# Mutating a nanobody against a TIGR02646 family protein

The target was a TIGR02646 family protein from Clostridiaceae.

Target sequence: MLKINKEQEPNFLLEYKKKYTPKSWTDYDKDNIRNKIKENILIEQEEYCPYCEKRIYDNNDGHIEHIMPRDKYPNKFQNYDNLLVSCNQKNSCGMYKKNKYDDDFINPVIDNPGDYFSYNIANGEIVPKSNDENSNKYIRASYTISILNLNCYELKEARKALIDILEVYRENYDEYDEYLQFFLDDGHNFPSLIKLYMQL

Starting nanobody, numbered sequentially rather than by an antibody scheme: EVQLVESGGGVVQPGGSLRLSCAASGSGVTFQDMYWYRQAAGIERELIATIHRGGLKIYVDSVKGRFTISRDNSENTMYLQMNSLRAEDTGLYYCAAFGQTSPNWRNYWGQGTLVTVSS

All structures, and every verdict on how a mutation affected binding, came from computation rather than measurement.

## Step 1: Q32H

The CDR1 mutation Q32H ranked worse than the starting design and was dropped. Gln32 had rested against target His188, hydrogen bonding to it and to the backbone of target Asn189. A rigid histidine ring may not reproduce the bonds of a flexible amide, but the variant could not be placed reliably on the target, so its contacts were unknown.

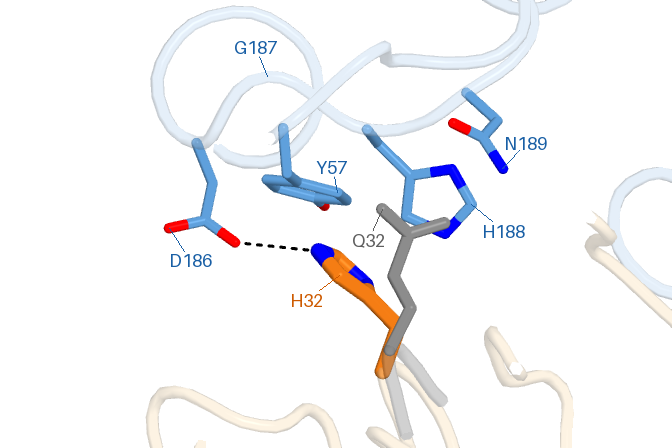
Q32H, with the old side chain in gray, the new one in orange and target residues, including His188 and Asn189, in blue. In every panel, a dashed line is a polar contact in that particular model; the description keeps to bonds found in a majority of the models.

## Step 2: D33Y+T50W

With D33Y+T50W, predicted binding was weaker, and the starting design stayed. Asp33 in CDR1 had hydrogen bonded to target His188, and both it and Thr50 in CDR2 had touched target Ile165. No trustworthy model of the new complex emerged. Two large rings directed at the same helical residue may have crowded it, though neither mutation could be blamed individually.

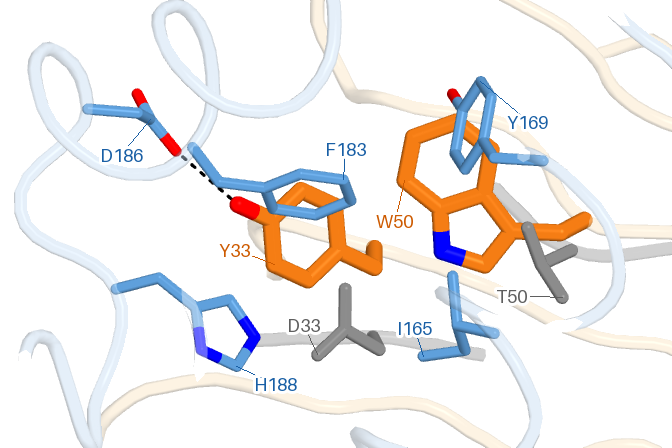
D33Y+T50W beside target Ile165, Tyr169, Phe183 and His188.

## Step 3: Q32E+W105F

Q32E+W105F scored above the start and became the best design so far. Where Gln32 had bonded to target His188 and Asn189, Glu32 lay against target Tyr57 and hydrogen bonded to it. In CDR3, Trp105 had touched target Lys54, Tyr57 and Asn189 and bonded to the backbone of Arg55. The smaller Phe105 kept Lys54 and reached target Leu155.

Elsewhere, binder Asp61 gained contact with target Asn172, while binder Phe98 and Pro103 lost touch with target Asn189 and Asp61, respectively. A carboxylate is a good partner for a tyrosine hydroxyl, and a phenyl ring suits leucine, so either mutation could have contributed.

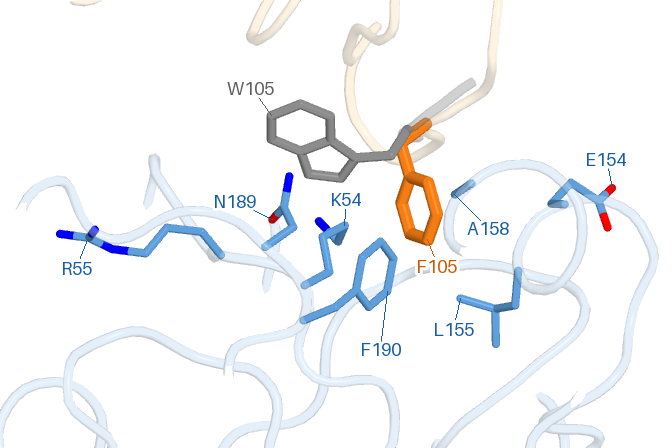
W105F among target Lys54, Arg55, Leu155 and Asn189.

## Step 4: D33F+Y35W

The CDR1 pair D33F+Y35W ranked far worse than the best design so far and was discarded. Both original residues had touched target Ile165, and Asp33 had hydrogen bonded to target His188. Phenylalanine's side chain cannot make that bond, and both replacements added bulk. These were plausible costs, but the predicted complex was too uncertain to confirm them.

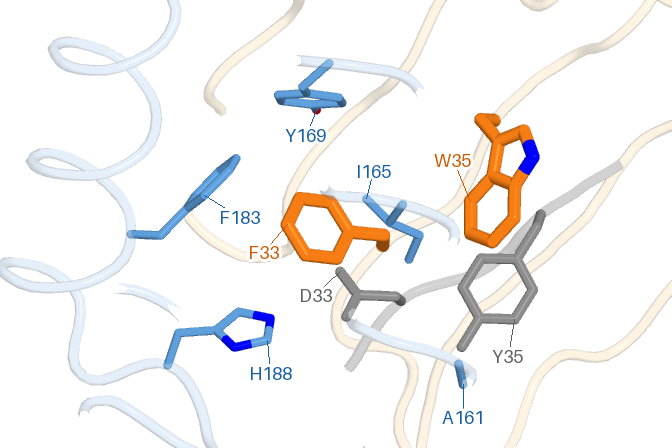
D33F+Y35W near target Ala161, Ile165 and His188.

## Step 5: E32V

Predicted binding was far weaker after E32V, so Glu32 was retained. The variant had no dependable placement on the target. Short, branched and nonpolar, valine could not have replaced the glutamate's hydrogen bond to target Tyr57, which suggested that reach and polarity mattered here.

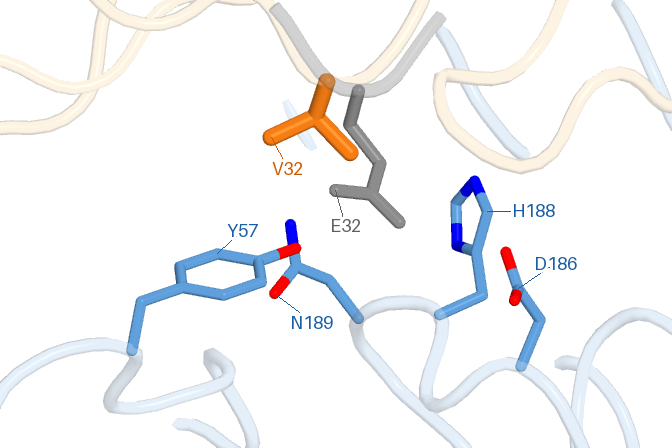
E32V with target Tyr57, Asp186, His188 and Asn189.

## Step 6: E32I+F105E

E32I+F105E scored below the best design so far and was not kept. Isoleucine removed the group that had bonded to target Tyr57, while glutamate put a charge where Phe105 had met target Lys54 and Leu155. A nearby lysine might seem to invite an acid, but losing the ring may have cost useful nonpolar contact. This remained conjecture, as the new arrangement could not be modelled with confidence.

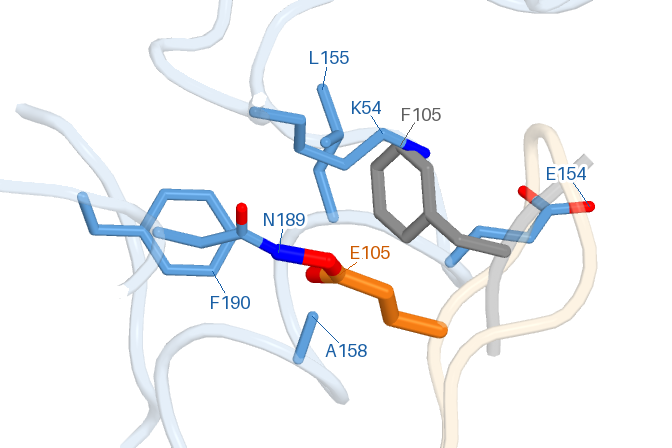
F105E near target Lys54, Glu154 and Leu155.

## Step 7: I58L+F105W

I58L+F105W ranked about level with the best design so far, which stayed in place. In CDR2, Ile58 had touched target Val168, Tyr169 and Tyr173, whereas Leu58 kept only the tyrosines. Trp105 gave up target Leu155 but recovered its earlier contacts with Tyr57, Asn189 and the Arg55 backbone. Binder Arg53 also gained a hydrogen bond to target Tyr57 and a salt bridge to target Asp186.

The added polar contacts brought no net advantage. The two mutations may each have been neutral, or their effects may have cancelled.

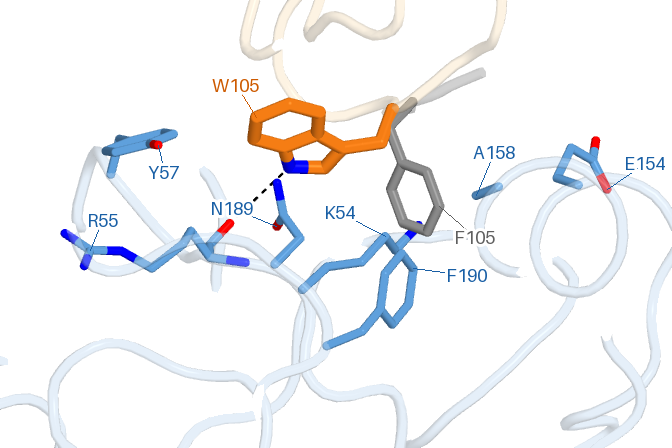
F105W among target Lys54, Arg55, Tyr57 and Asn189.

## Step 8: I58V

On its own, I58V left predicted binding essentially unchanged and was not adopted. Although a carbon smaller than isoleucine, Val58 still reached target Val168, Tyr169 and Tyr173, and binder Gln100 picked up contact with target Lys54. The extra carbon appeared dispensable on this hydrophobic patch.

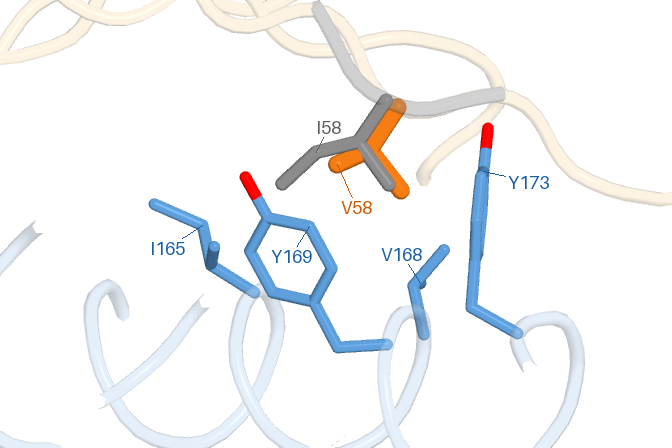
I58V facing target Ile165, Val168, Tyr169 and Tyr173.

## Step 9: H52L

The CDR2 mutation H52L ranked far better and was carried forward. His52 had touched target Phe183 and hydrogen bonded to target Asp186. Leu52 kept the Phe183 contact and gave up the bond. Nearby, binder Glu32 gained a hydrogen bond to target Asn189 and binder Arg53 settled against target Tyr57, while binder Leu56 lost target Phe182.

As the only mutation, H52L earned the credit. Burying a polar ring means stripping away its water, a cost that a hydrogen bond does not always repay, so leucine was probably the better neighbor for Phe183.

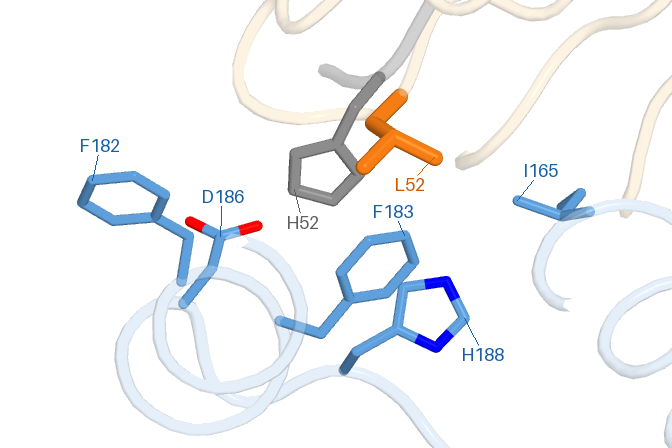
H52L beside target Phe182, Phe183 and Asp186.

## Step 10: I58L

Made alone in the design carrying Leu52, I58L scored below it and was rejected. Ile58 had touched target Val168, Tyr169, Tyr173 and Phe183. Leu58 exchanged Val168 for Tyr179, and its backbone bonded to Tyr169. Binder Thr50 also bonded to target Tyr169 but left Ile165, and binder Leu47 gained Tyr169 while leaving target Asp164.

Moving the side chain's branch point seemed to disturb the fit along the target helix by more than the new bonds could offset. The same mutation had been tolerated in step 7, but alongside His52 and Trp105.

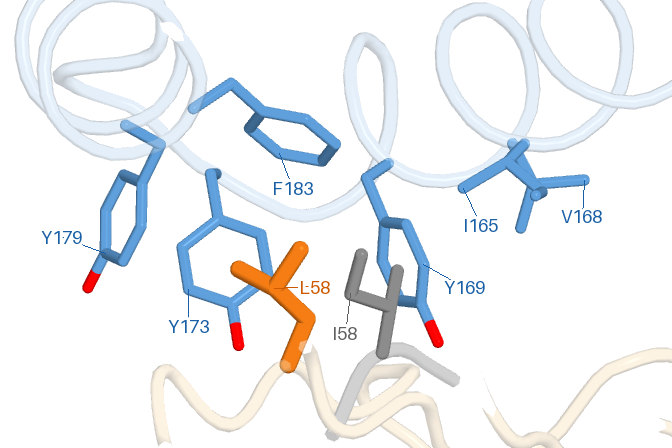
I58L among target Val168, Tyr169, Tyr173, Tyr179 and Phe183.

## Step 11: D33Y+L56F

D33Y+L56F made predicted binding far weaker, and neither mutation was kept. Tyr33 lost the aspartate's hydrogen bond to target His188, bonding instead to the backbone of target Leu162 while lying against Ile165 and His188. In CDR2, Leu56 had only grazed target Tyr169 and Phe183, whereas Phe56 met Phe182, Asp185 and Asp186.

The nanobody as a whole shifted. Its Leu47 and Thr50 lost target Asp164 and Ile165, and its Tyr59 lost a backbone bond to target Tyr173. The larger rings apparently found contacts at the expense of the surrounding interface.

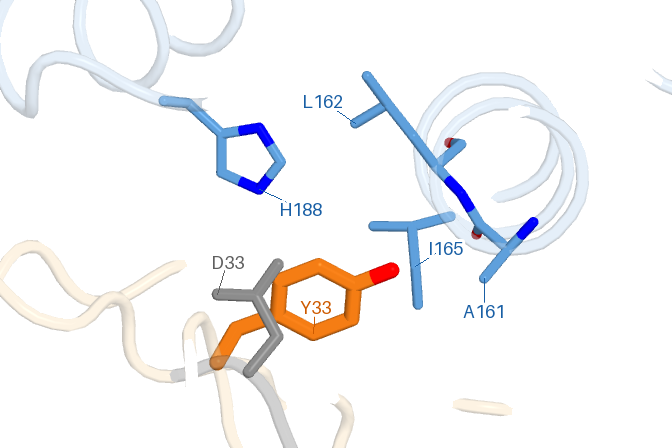
D33Y with target Ala161, Leu162, Ile165 and His188.

## Step 12: I58V+N107V

Predicted binding was stronger with I58V+N107V, which became the best design so far. Val58 held target Val168, Tyr169 and Tyr173 but no longer reached Phe183. In CDR3, Val107 stayed against target Glu157 without the hydrogen bond that Asn107 had made to its backbone. Binder Tyr37 and Arg106 gained packing against target Asp164 and Glu154, respectively.

Valine may have suited the nonpolar stem of Glu157. The neutral result of I58V in step 8 hinted that N107V mattered more, but that comparison preceded H52L, so the gain belonged to the pair.

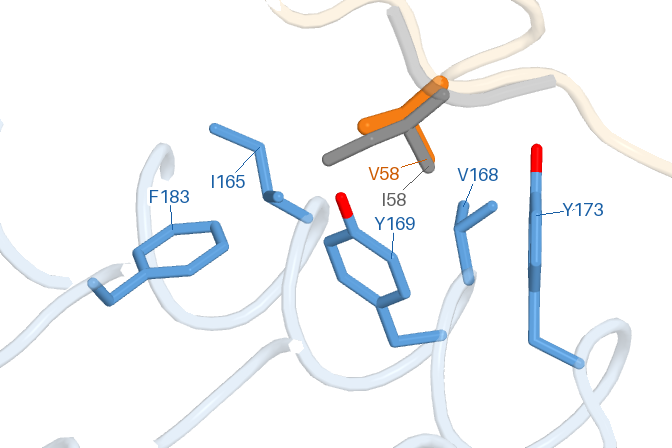
I58V beside target Val168, Tyr169, Tyr173 and Phe183.

## Step 13: N104I+F105M

The CDR3 mutations N104I+F105M ranked worse and were set aside. Asn104 had hydrogen bonded to the backbone of target Lys90, while Ile104 merely brushed Gln89 and Glu154. Met105 preserved the phenylalanine's contacts with target Lys54 and Leu155 and its backbone bond to Gln89, but no longer nestled against Gln89.

Target Lys54 also lost its salt bridge to binder Glu32 and its contact with binder Phe98. New bonds from binder Arg53 to target Tyr57 and Asp186 seemingly did not compensate.

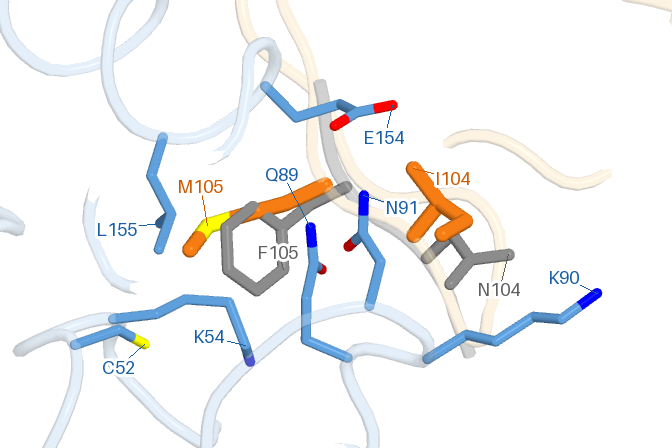
N104I+F105M near target Lys54, Gln89, Lys90, Glu154 and Leu155.

## Step 14: S102N+F105T

S102N+F105T scored far below the best design so far and was dropped. Ser102 had hydrogen bonded to target Asp61, but the longer Asn102 made only glancing contact there. Thr105 hydrogen bonded to target Lys54 and kept the backbone bond to Gln89, yet lost the ring's packing against Gln89 and Leu155.

Binder Glu32 and Phe98 again lost their interactions with target Lys54, and binder Asn104 lost its bond to target Lys90. Together, the mutations probably loosened the fit of CDR3 against the target's loops.

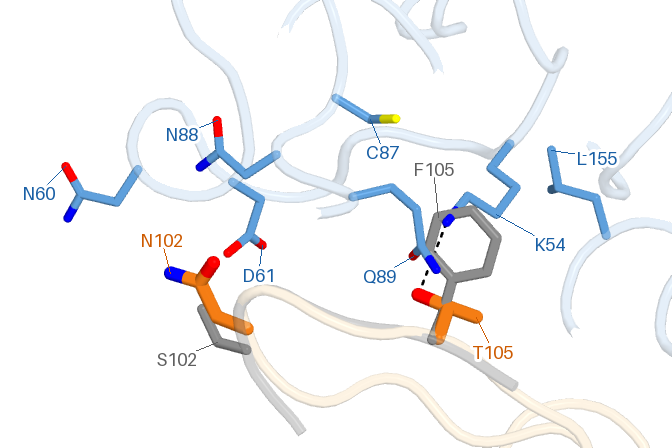
S102N+F105T with target Lys54, Asp61, Gln89 and Leu155.

## Step 15: E32R

The charge reversal E32R weakened predicted binding, and glutamate stayed. Glu32 had formed a salt bridge with target Lys54 and hydrogen bonds to Tyr57 and Asn189. Arg32 instead paired with target Asp186 and leaned on His188. Binder Leu56 and Gln100 gained contacts, while binder Tyr37, Phe98 and Pro103 lost some. The new salt bridge was seemingly a poor exchange for a network that had linked separate target loops.

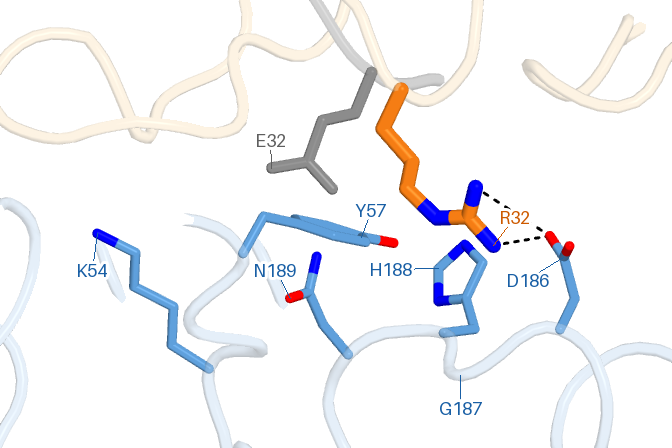
E32R among target Lys54, Tyr57, Asp186, His188 and Asn189.

## The final design: Q32E+H52L+I58V+W105F+N107V

The design from step 12 was the best overall. It ranked far better than the start, and its interface was predicted with confidence.

Final sequence: EVQLVESGGGVVQPGGSLRLSCAASGSGVTFEDMYWYRQAAGIERELIATILRGGLKVYVDSVKGRFTISRDNSENTMYLQMNSLRAEDTGLYYCAAFGQTSPNFRVYWGQGTLVTVSS

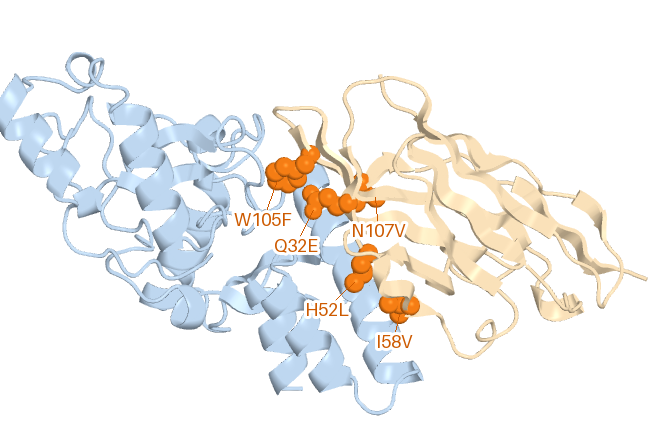
The final complex, with the target in pale blue, the binder in pale orange and side chains that differ from the start as orange spheres.

## What the predictions favored

Against the target's hydrophobic surface of Ile165, Val168, Tyr169, Tyr173 and Phe183, the predictions favored modest aliphatic side chains: leucine at binder position 52, the clearest single gain, and valine or isoleucine at 58. Binder Tyr35, Leu47, Thr50 and Val60 also covered this surface, while framework Tyr37, Asp61 and Lys64 made hydrogen bonds beside it, though none of these was varied alone.

Against the target's loops, they favored well-placed polar groups. Binder Glu32 engaged target Lys54, Tyr57 and Asn189, and Asp33 bonded to target His188. Binder Ser102 and Asn104 bonded to target Asp61 and the Lys90 backbone. Position 105 fared best with an aromatic ring against target Lys54, without a clear preference between phenylalanine and tryptophan. Valine at 107, beside target Glu157, was part of a favorable pair.

The predictions argued against nonpolar or positive residues at binder position 32, and against leucine at 58 once Leu52 was present. Designs with added aromatic bulk at 33, 35, 50 or 56, replacements at 102 or 104, or no ring at 105 also ranked worse, although those mutations were only tried in pairs. New hydrogen bonds were a poor guide when they came at the expense of the existing fit along the target's helix or around its Lys54.